# Supplementary Note: Sequential Substitutions in a Minibinder Against the RelE Toxin

The target is the addiction module toxin RelE from Bacteria, the toxin half of a toxin-antitoxin pair. The chain shown may be one domain of the full protein. The binder is a minibinder of 92 residues.

Target sequence: MAKALTVDPAVLRRLRESPKPEKIECLLALCELIEGFGRPHIHSGLGIRKLGNRLFECRAGLALRFVFLDRPDDLFVSFLGNHDEIKALLRSRKYR

Starting binder sequence: MEIKEIKKILEEEGIKFSSSKKGDVAALEKALEEIVKENKLKLSDFELEVFVEDDKIIAGLLQSKNGKVLPFKRNKSLDEIKEKIIKFIKES

Backbone model:
């Protein structure tokens, strides 16, 4: 019943290049995301925040966050970065 | 077919193993052998990465070439992980 999860190749590359502890935290966050997005009582651990129309972020450990789109047929994870990188991304206006 | 040979075949087909620990990894490799035999699937369309601590899977990621992914974590049983992987491969 969970939505399919699709990940941008750039995000997958960032994950492959990440140190093992960060990579594990990111994978655990993705597990919680695929199971809990859209279910109010399950959001508690991820810190999901709406950034715009169908655009969200969630925590991926202490330092990183995923940015994702809620599309009709899937959740599309488009970015992985720290707080400053996400601020820069949003200023670029690539995600409306 | 020995587990070692299955792991080598899966790695040559694009399945990646990030740990050499025994236990859950060996069980997962055996489950993948069953998937290869029963479904005649082309495993080169997938990549699998597994992280292990104390011979138990703590996290993993199965990804297809079309960008779909299946993240998984240690559940109450390894059978749940196996079932999710089988379903993902068959549906991809």
């Amino acid at each position: 019943m969970a939505k399919a999860l699709t990940v941008d190749p750039a995000v997958l590359r960032r994950l492959r290049e990440s140190p093992k502890p960060e990579k594990i935290e990111c994978l655990l966050a993705l597990c919680e995301l695929i199971e809990g997005f859209g279910r109010p009582h399950i959001h508690s651990g991820l810190g999901i925040r709406k950034l715009g129309n169908r655009l969200f972020e969630c925590r991926a450990g202490l330092a990183l966050r995923f940015v994702f789109l809620d599309r009709p047929d899937d959740l599309f994870v488009s970015f992985l970065g720290n707080h400053d990188e996400i601020k820069a991304l949003l200023r670029s206006r690539k995600y409306r | 077919m020995e587990i070692k040979e299955i792991k080598k075949i899966l790695e040559e087909e694009g399945i990646k193993f990030s740990s050499s620990k025994k236990g859950d990894v060996a069980a997962l490799e055996k489950a993948l052998e069953e998937i290869v035999k029963e479904n005649k699937l082309k495993l080169s369309d997938f990549e699998l990465e597994v992280f292990v601590e104390d011979d138990k899977i703590i996290a993993g990621l199965l990804q297809s070439k079309n960008g779909k992914v299946l993240p998984f974590k240690r559940n109450k049983s390894l059978d749940e992980i196996k079932e999710k992987i089988i379903k993902f491969i068959k549906e991809s």

No laboratory measurement stands behind this note: the structures are computed models, and each effect is called from how a structure predictor rates the interface.

## The site and the starting interface

The target offers a mixed surface. Its strand residues L5, T6 and V7 present an edge to the binder, and its helices contribute a greasy patch (L12, I24, L27, L28, L30, C31) flanked by basic residues (R16, K20, K23) and acidic ones (E32, E35).

The starting binder meets this surface mainly with three strands. On strand 1, binder F51 covers target K20, K23, I24 and L27, while E49 forms a salt bridge with K23. On strand 2, A59 and L61 sit against L27, and Q63 against L12. On strand 3, G67 and V69 make backbone hydrogen bonds with V7 and L5, P71 lies over L5, L30, C31 and I34, and K73 rests on L28 and C31. Two further salt bridges, E47 with R16 and K84 with E35, lie outside the strands. This design is the first reference. Each trial is compared with the reference of the moment, which changes only when a variant is predicted to be better.

## Trial 1: E47->T and I58->Q

The pair E47->T and I58->Q likely disfavors complex formation, so the reference stands. In the reference, binder E47, in a loop, forms a salt bridge with target R16, and I58, on strand 2, only grazes I24 and L28. T47 hardly reaches R16, while Q58 now lies against I24. Elsewhere, E49 trades its salt bridge with K23 for one with R16, V52 gains a backbone hydrogen bond to K20, and Q63 gains a hydrogen bond to R16. These gains do not rescue the variant. One possible reason is that a polar amide suits the hydrophobic I24 poorly.

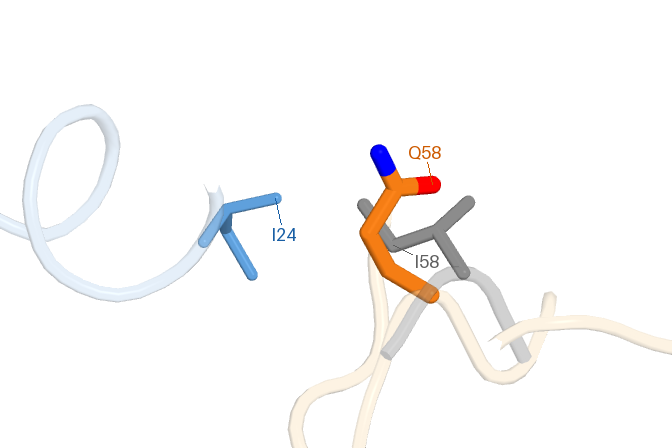
Close-up of I58->Q with target residue I24; the old side chain is gray, the new one orange and the target blue. Dashes in these pictures mark polar contacts in a single prediction; the discussion ignores those that don't recur across predictions.

## Trial 2: Q63->D and G67->D

The Q63->D, G67->D variant is predicted to bind far less strongly, and the reference is kept. Binder Q63, on strand 2, sits against target L12. G67, on strand 3, has no side chain to offer but makes a backbone hydrogen bond with V7. With both aspartates in place, the model finds no dependable placement for the binder, so there are no new contacts to read. A plausible factor is the negative charge that D67 would bring close to the hydrophobic V7. The two substitutions are not separated here.

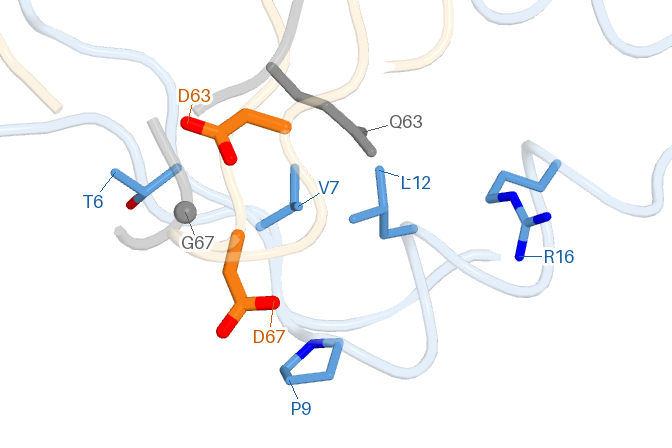
Close-up of G67->D and Q63->D with target residues T6, V7, P9, L12 and R16.

## Trial 3: E47->D and A59->M

With E47->D and A59->M, predicted binding comes out about equal to the reference, which is not replaced. D47 keeps the negative charge and the salt bridge with target R16. On strand 2, A59 touches only L27, whereas the longer M59 reaches both L27 and L28. Binder I3 and L10 also gain contacts with L28 and I24, and K7 gains a salt bridge with E25. Against this, F51 loses K20 and K73 loses L28. The gains and losses may roughly cancel, which would fit the level result.

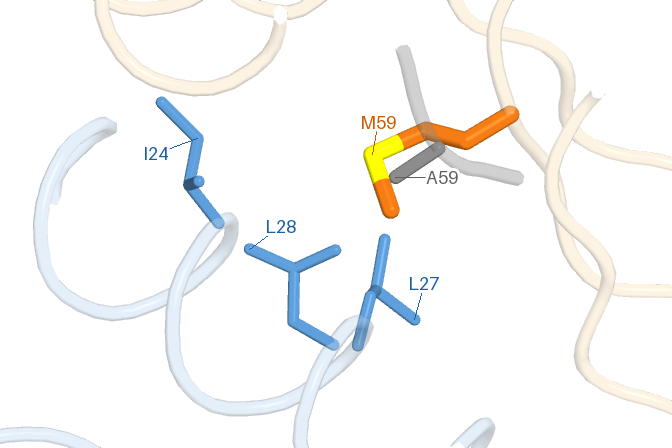
Close-up of A59->M with target residues I24, L27 and L28.

## Trial 4: E47->A, I58->K, A59->P and L61->N

Status of E47->A, I58->K, A59->P and L61->N: predicted affinity greatly diminished versus the reference, which stays unchanged. Three of these positions are neighbors on strand 2, where A59 and L61 both rest on target L27 and I58 skims I24 and L28. The fourth, E47, holds the salt bridge with R16. The variant has no reliable predicted pose. Placing a charged lysine and a polar asparagine beside a greasy patch probably contributes, but four changes made together cannot be ranked.

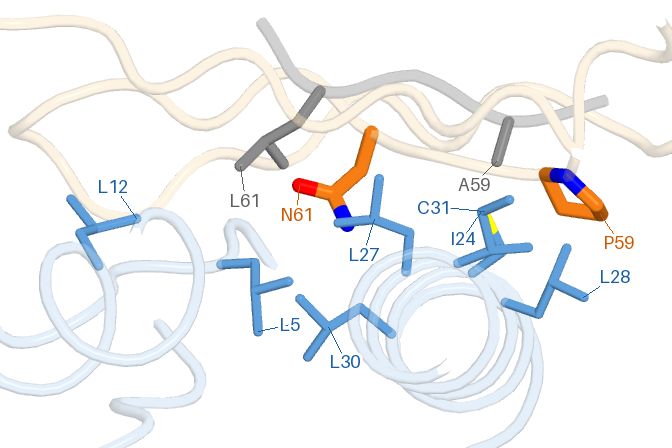
Close-up of A59->P and L61->N, laid onto the earlier design's pose, with target residues L5, L12, I24, L27, L28, L30 and C31.

## Trial 5: I57->V, I58->V, P71->V and K73->P

The set I57->V, I58->V, P71->V and K73->P likely disfavors complex formation strongly, and the reference remains. I57 has no steady contact with the target, and I58 has only a slight one. The strand 3 positions are more engaged: P71 covers target L5, L30, C31 and I34, and K73 lies along L28 and C31. Again the binder cannot be placed with confidence. The shorter side chain of P73 may leave L28 and C31 less covered, although the trial does not isolate that change.

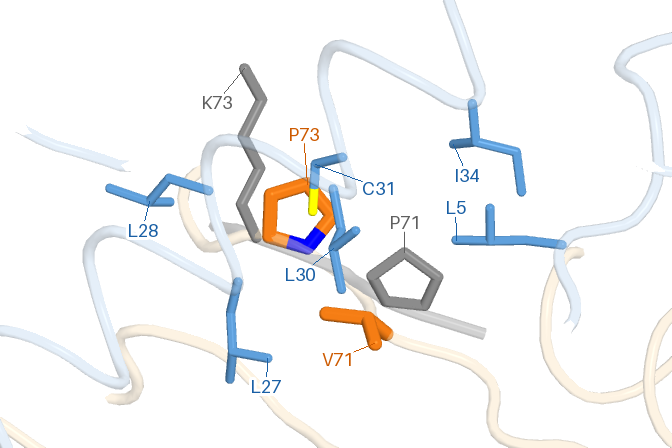
Close-up of P71->V and K73->P, laid onto the earlier design's pose, with target residues L5, L27, L28, L30, C31 and I34.

## Trial 6: G67->N and P71->V

The G67->N, P71->V variant is predicted to bind more strongly, and both substitutions are carried into the new reference. N67 keeps the backbone hydrogen bond with target V7, and its side chain adds a contact with P9. V71 still covers L5, L30 and C31 but gives up I34. The added contact from N67 may help, since glycine has no side chain to provide one. V71 was also present in the much weaker set of Trial 5, so valine here is evidently not ruinous by itself. Which of the two changes brings the improvement is unresolved.

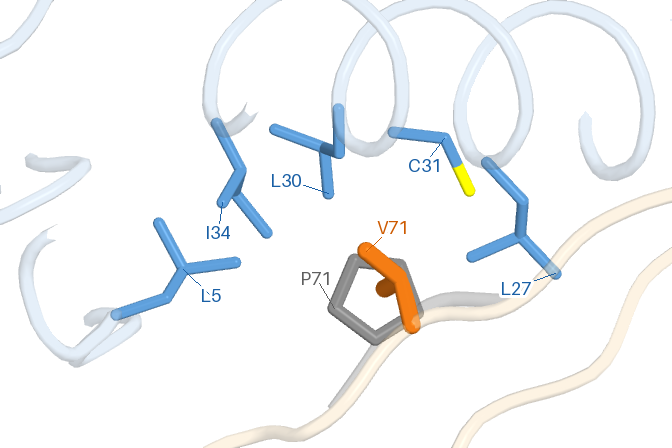
Close-up of P71->V with target residues L5, L27, L30, C31 and I34.

## Trial 7: L32->I, K37->E, L61->I and K73->R

With L32->I, K37->E, L61->I and K73->R, predicted binding comes out stronger than for the reference, and all four are carried forward. Positions 32 and 37, on helix 2, have no steady target contact before or after. I61 stays against target L27, as L61 did. The visible change is at strand 3: R73 keeps K73's contacts with L28 and C31 and adds salt bridges with E32 and E35. A positive side chain paired with two acidic residues is a likely contributor, though the four substitutions arrive together.

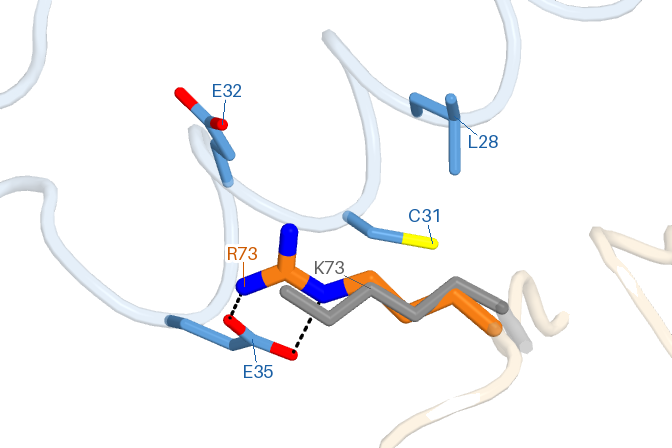
Close-up of K73->R with target residues L28, C31, E32 and E35.

## Trial 8: E47->P and I85->V

Status of E47->P and I85->V: predicted affinity improved over the reference, and both join it. By this stage, E47 no longer holds its salt bridge and merely brushes target R16; P47 has no steady contact at all. I85, on helix 3, does not touch the target, and neither does V85. The contacts therefore do not explain the gain.

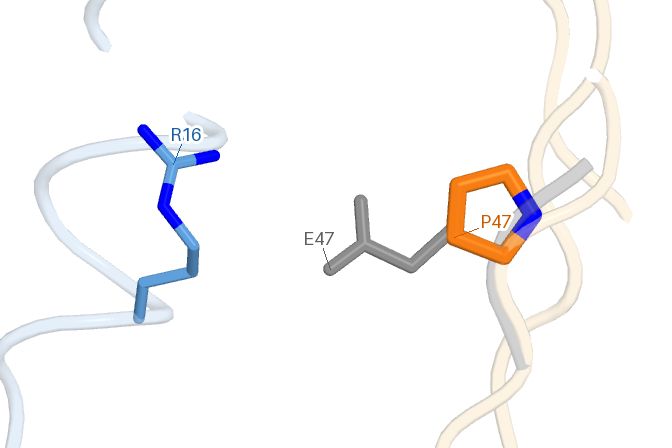
Close-up of E47->P with target residue R16.

## Trial 9: L70->F and K82->I

The pair L70->F and K82->I likely leaves complex formation unaffected, and the reference is retained. L70, on strand 3, and K82, on helix 3, have no steady target contact, and their replacements have none either. Binder K76 gains a salt bridge with target E35, yet no overall benefit is predicted. With neither altered side chain engaging the target, a level result is unsurprising.

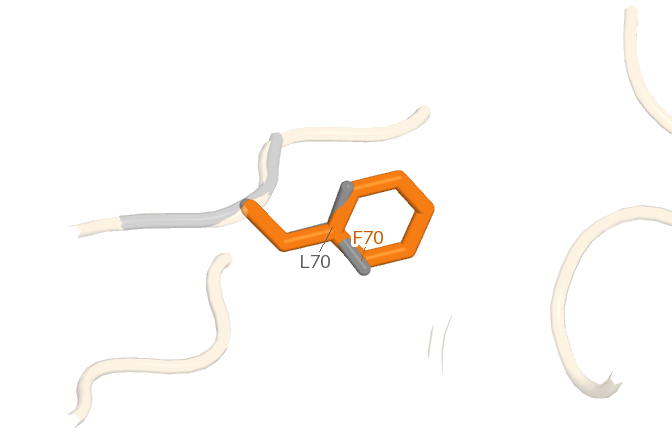
Close-up of L70->F, with no target residue close enough to be drawn.

## Trial 10: I61->N, K68->F, V69->T and N75->T

The I61->N, K68->F, V69->T, N75->T variant is predicted to bind far less strongly, so the reference stays. I61 rests on target L27. V69 lies against L5 and V7 and makes a backbone hydrogen bond with L5. K68 and N75 have only marginal contacts, with L5 and T6 and with E35 respectively. No trustworthy pose emerges. N61 and T69 both put polar groups where the target is hydrophobic, a likely part of the problem. Asparagine at 61 also appeared in the much weaker set of Trial 4, again in company.

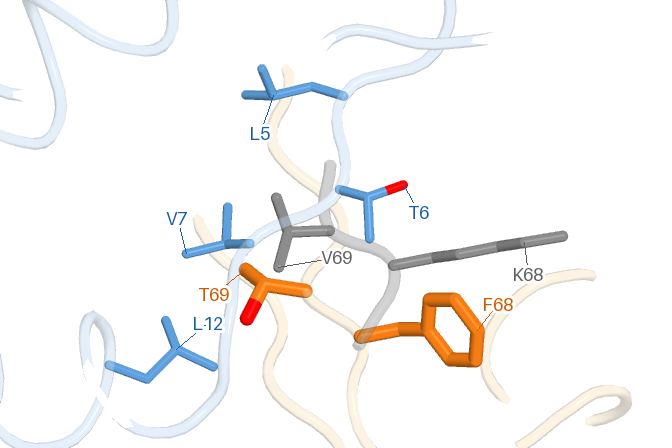
Close-up of V69->T and K68->F with target residues L5, T6, V7 and L12.

## Trial 11: Q63->E and N66->A

With Q63->E and N66->A, predicted binding comes out about equal to the reference, which is not replaced. E63 stays against target L12 and adds a salt bridge with R16, as its negative charge allows. A66, in a loop, has the same faint contact with T6 as N66. The extra salt bridge brings no predicted gain, and the contacts do not show why.

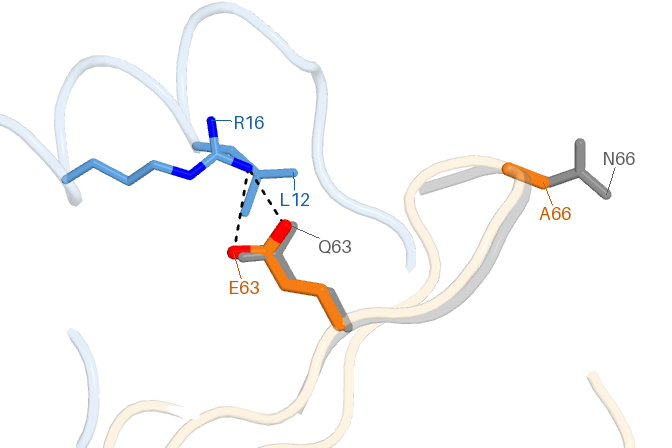
Close-up of Q63->E and N66->A with target residues L12 and R16.

## Trial 12: E49->L, A59->D, Q63->E and K68->Y

Status of E49->L, A59->D, Q63->E and K68->Y: predicted affinity greatly diminished versus the reference, which is kept. E49 both touches target K23 and forms a salt bridge with it, A59 sits on L27, Q63 meets L12, and K68 has a slight contact with L5 and T6. The variant yields no dependable pose. L49 cannot pair with the positive K23, and D59 sets a charge beside L27; either may contribute. Q63->E is a weaker suspect, having been tolerated in Trial 11.

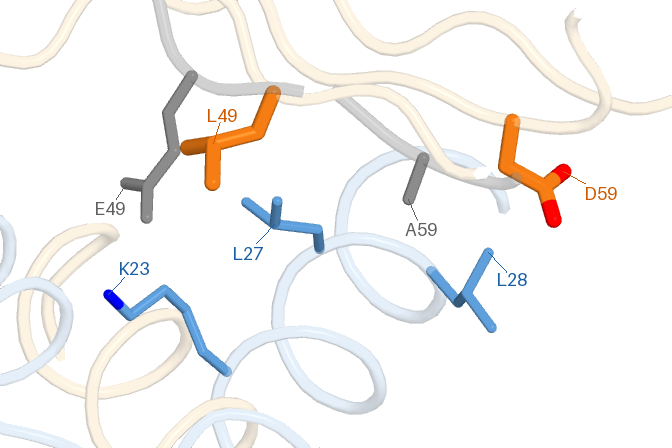
Close-up of A59->D and E49->L, laid onto the earlier design's pose, with target residues K23, L27 and L28.

## Trial 13: S19->P, N67->E, F72->I and R73->K

The set S19->P, N67->E, F72->I and R73->K likely disfavors complex formation strongly, and the reference stands. The binder settles in a different pose. E67 loses the backbone hydrogen bond with target V7 and the contact with P9, coming only marginally near E35. K73 keeps L28 but exchanges E32 and E35 for a salt bridge with E25. I72 loses F72's slight contact with C31, and position 19 is uninvolved throughout. A negative charge at 67 may be unwelcome, as in Trial 2, but the shift cannot be assigned to one substitution.

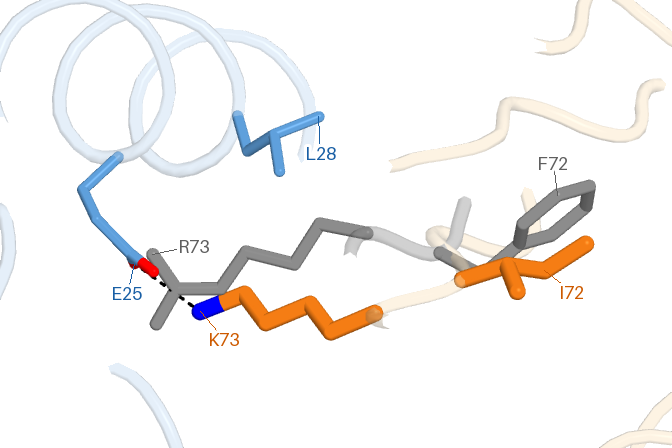
Close-up of R73->K and F72->I, with the old binder laid onto the new pose and target residues E25 and L28.

## Trial 14: I3->L and S64->L

The I3->L, S64->L variant is predicted to bind less strongly, and the reference is unchanged. I3, on helix 1, and S64, on strand 2, have no steady target contact, and neither leucine acquires one. The one visible loss is next door to position 64, where binder Q63 no longer meets target L12. That loss accompanies the weaker prediction, but the contacts do not reveal its cause.

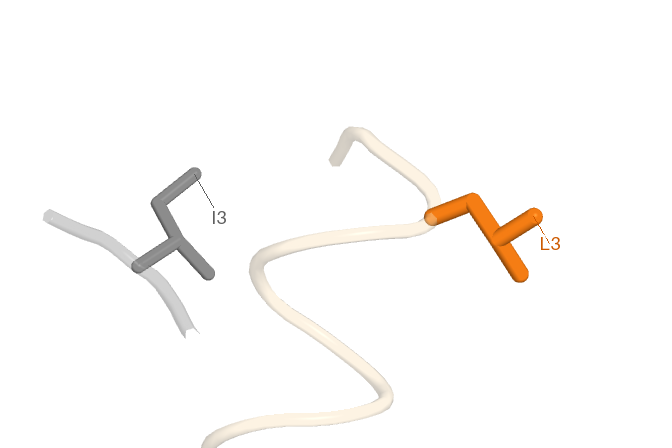
Close-up of I3->L, with the old binder laid onto the new pose and no target residue close enough to be drawn.

## Trial 15: Q63->E and F72->W

With Q63->E and F72->W, predicted binding comes out far weaker than for the reference, which is retained. The pose changes. E63 loses target L12, and W72 brushes L28 where F72 brushed C31. Since Q63->E was tolerated alongside N66->A, suspicion leans toward F72->W, perhaps because tryptophan is bulkier. This pairing does not prove it.

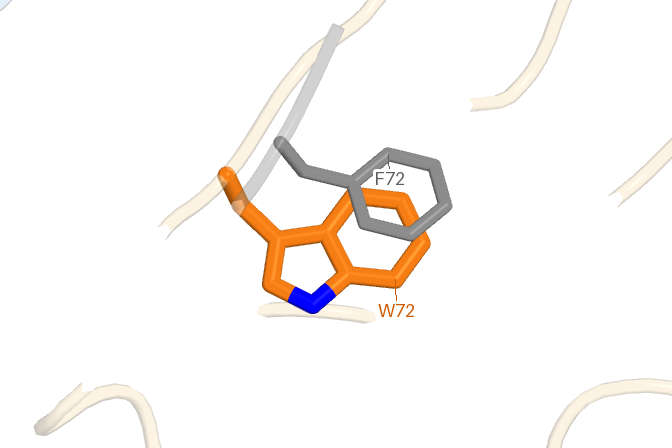
Close-up of F72->W, with the old binder laid onto the new pose and no target residue close enough to be drawn.

## Trial 16: F51->L and V71->A

Status of F51->L and V71->A: predicted affinity greatly diminished versus the reference, which holds. F51 spans target K20, K23, I24 and L27, and V71 covers L5, L30 and C31. With both trimmed, the model gives no confident placement. Both replacements are smaller, so reduced hydrophobic cover is a reasonable inference, though the shares of the two remain unknown.

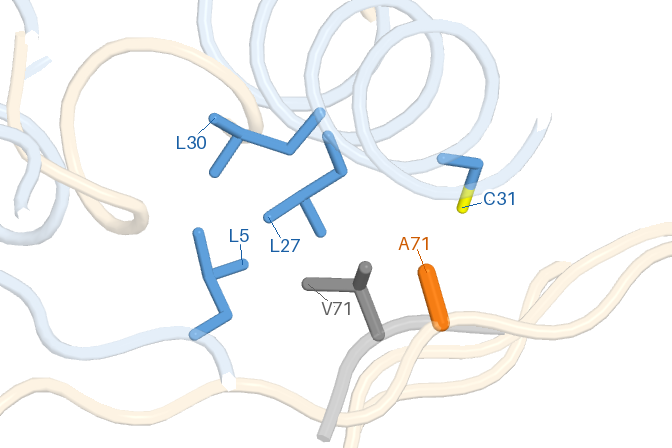
Close-up of V71->A, laid onto the earlier design's pose, with target residues L5, L27, L30 and C31.

## The final design

The best design is the reference set in Trial 8. It carries L32->I, K37->E, E47->P, L61->I, G67->N, P71->V, K73->R and I85->V, and is predicted to be far better than the start, with a confidently modelled interface.

Final binder sequence: MEIKEIKKILEEEGIKFSSSKKGDVAALEKAIEEIVEENKLKLSDFPLEVFVEDDKIIAGILQSKNNKVLVFRRNKSLDEIKEKVIKFIKES

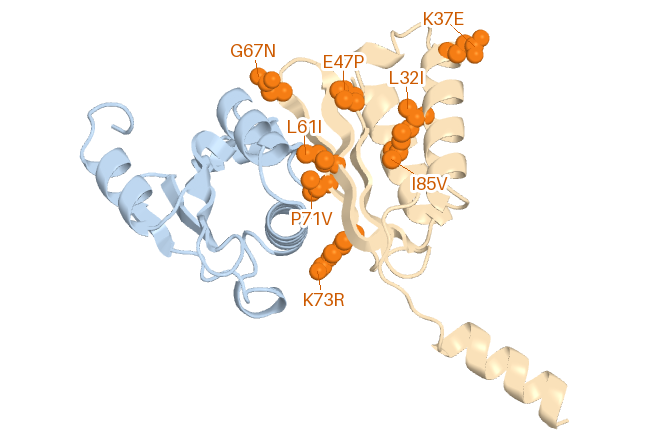
The whole final complex, with the target pale blue, the binder pale orange and the side chains that differ from the start as orange spheres.

## What this target wants from a binder

The predictions favor a binder whose three strands carry the interface. Facing target I24 and L27, they favor a large aromatic at 51, a small or unbranched hydrophobic residue at 59 (alanine or methionine), and leucine or isoleucine at 61. Polar or charged residues at 58, 59 and 61 appear only in variants predicted to fare worse, always in company.

Along the target's L5 to V7 edge, valine at 69 and asparagine at 67 serve well in the models, while acidic residues at 67 twice coincide with much weaker predictions. Position 71 accepts proline or valine, but alanine is doubtful. The charged rim favors glutamate at 49 facing K23, and arginine at 73 facing E32 and E35. Position 63 takes glutamine or, in one setting, glutamate. Phenylalanine at 72 is best left alone.

Position 47 needs no salt bridge with R16, since proline is accepted there. Because the substitutions were tried in groups, these preferences are leads for testing, not settled rules.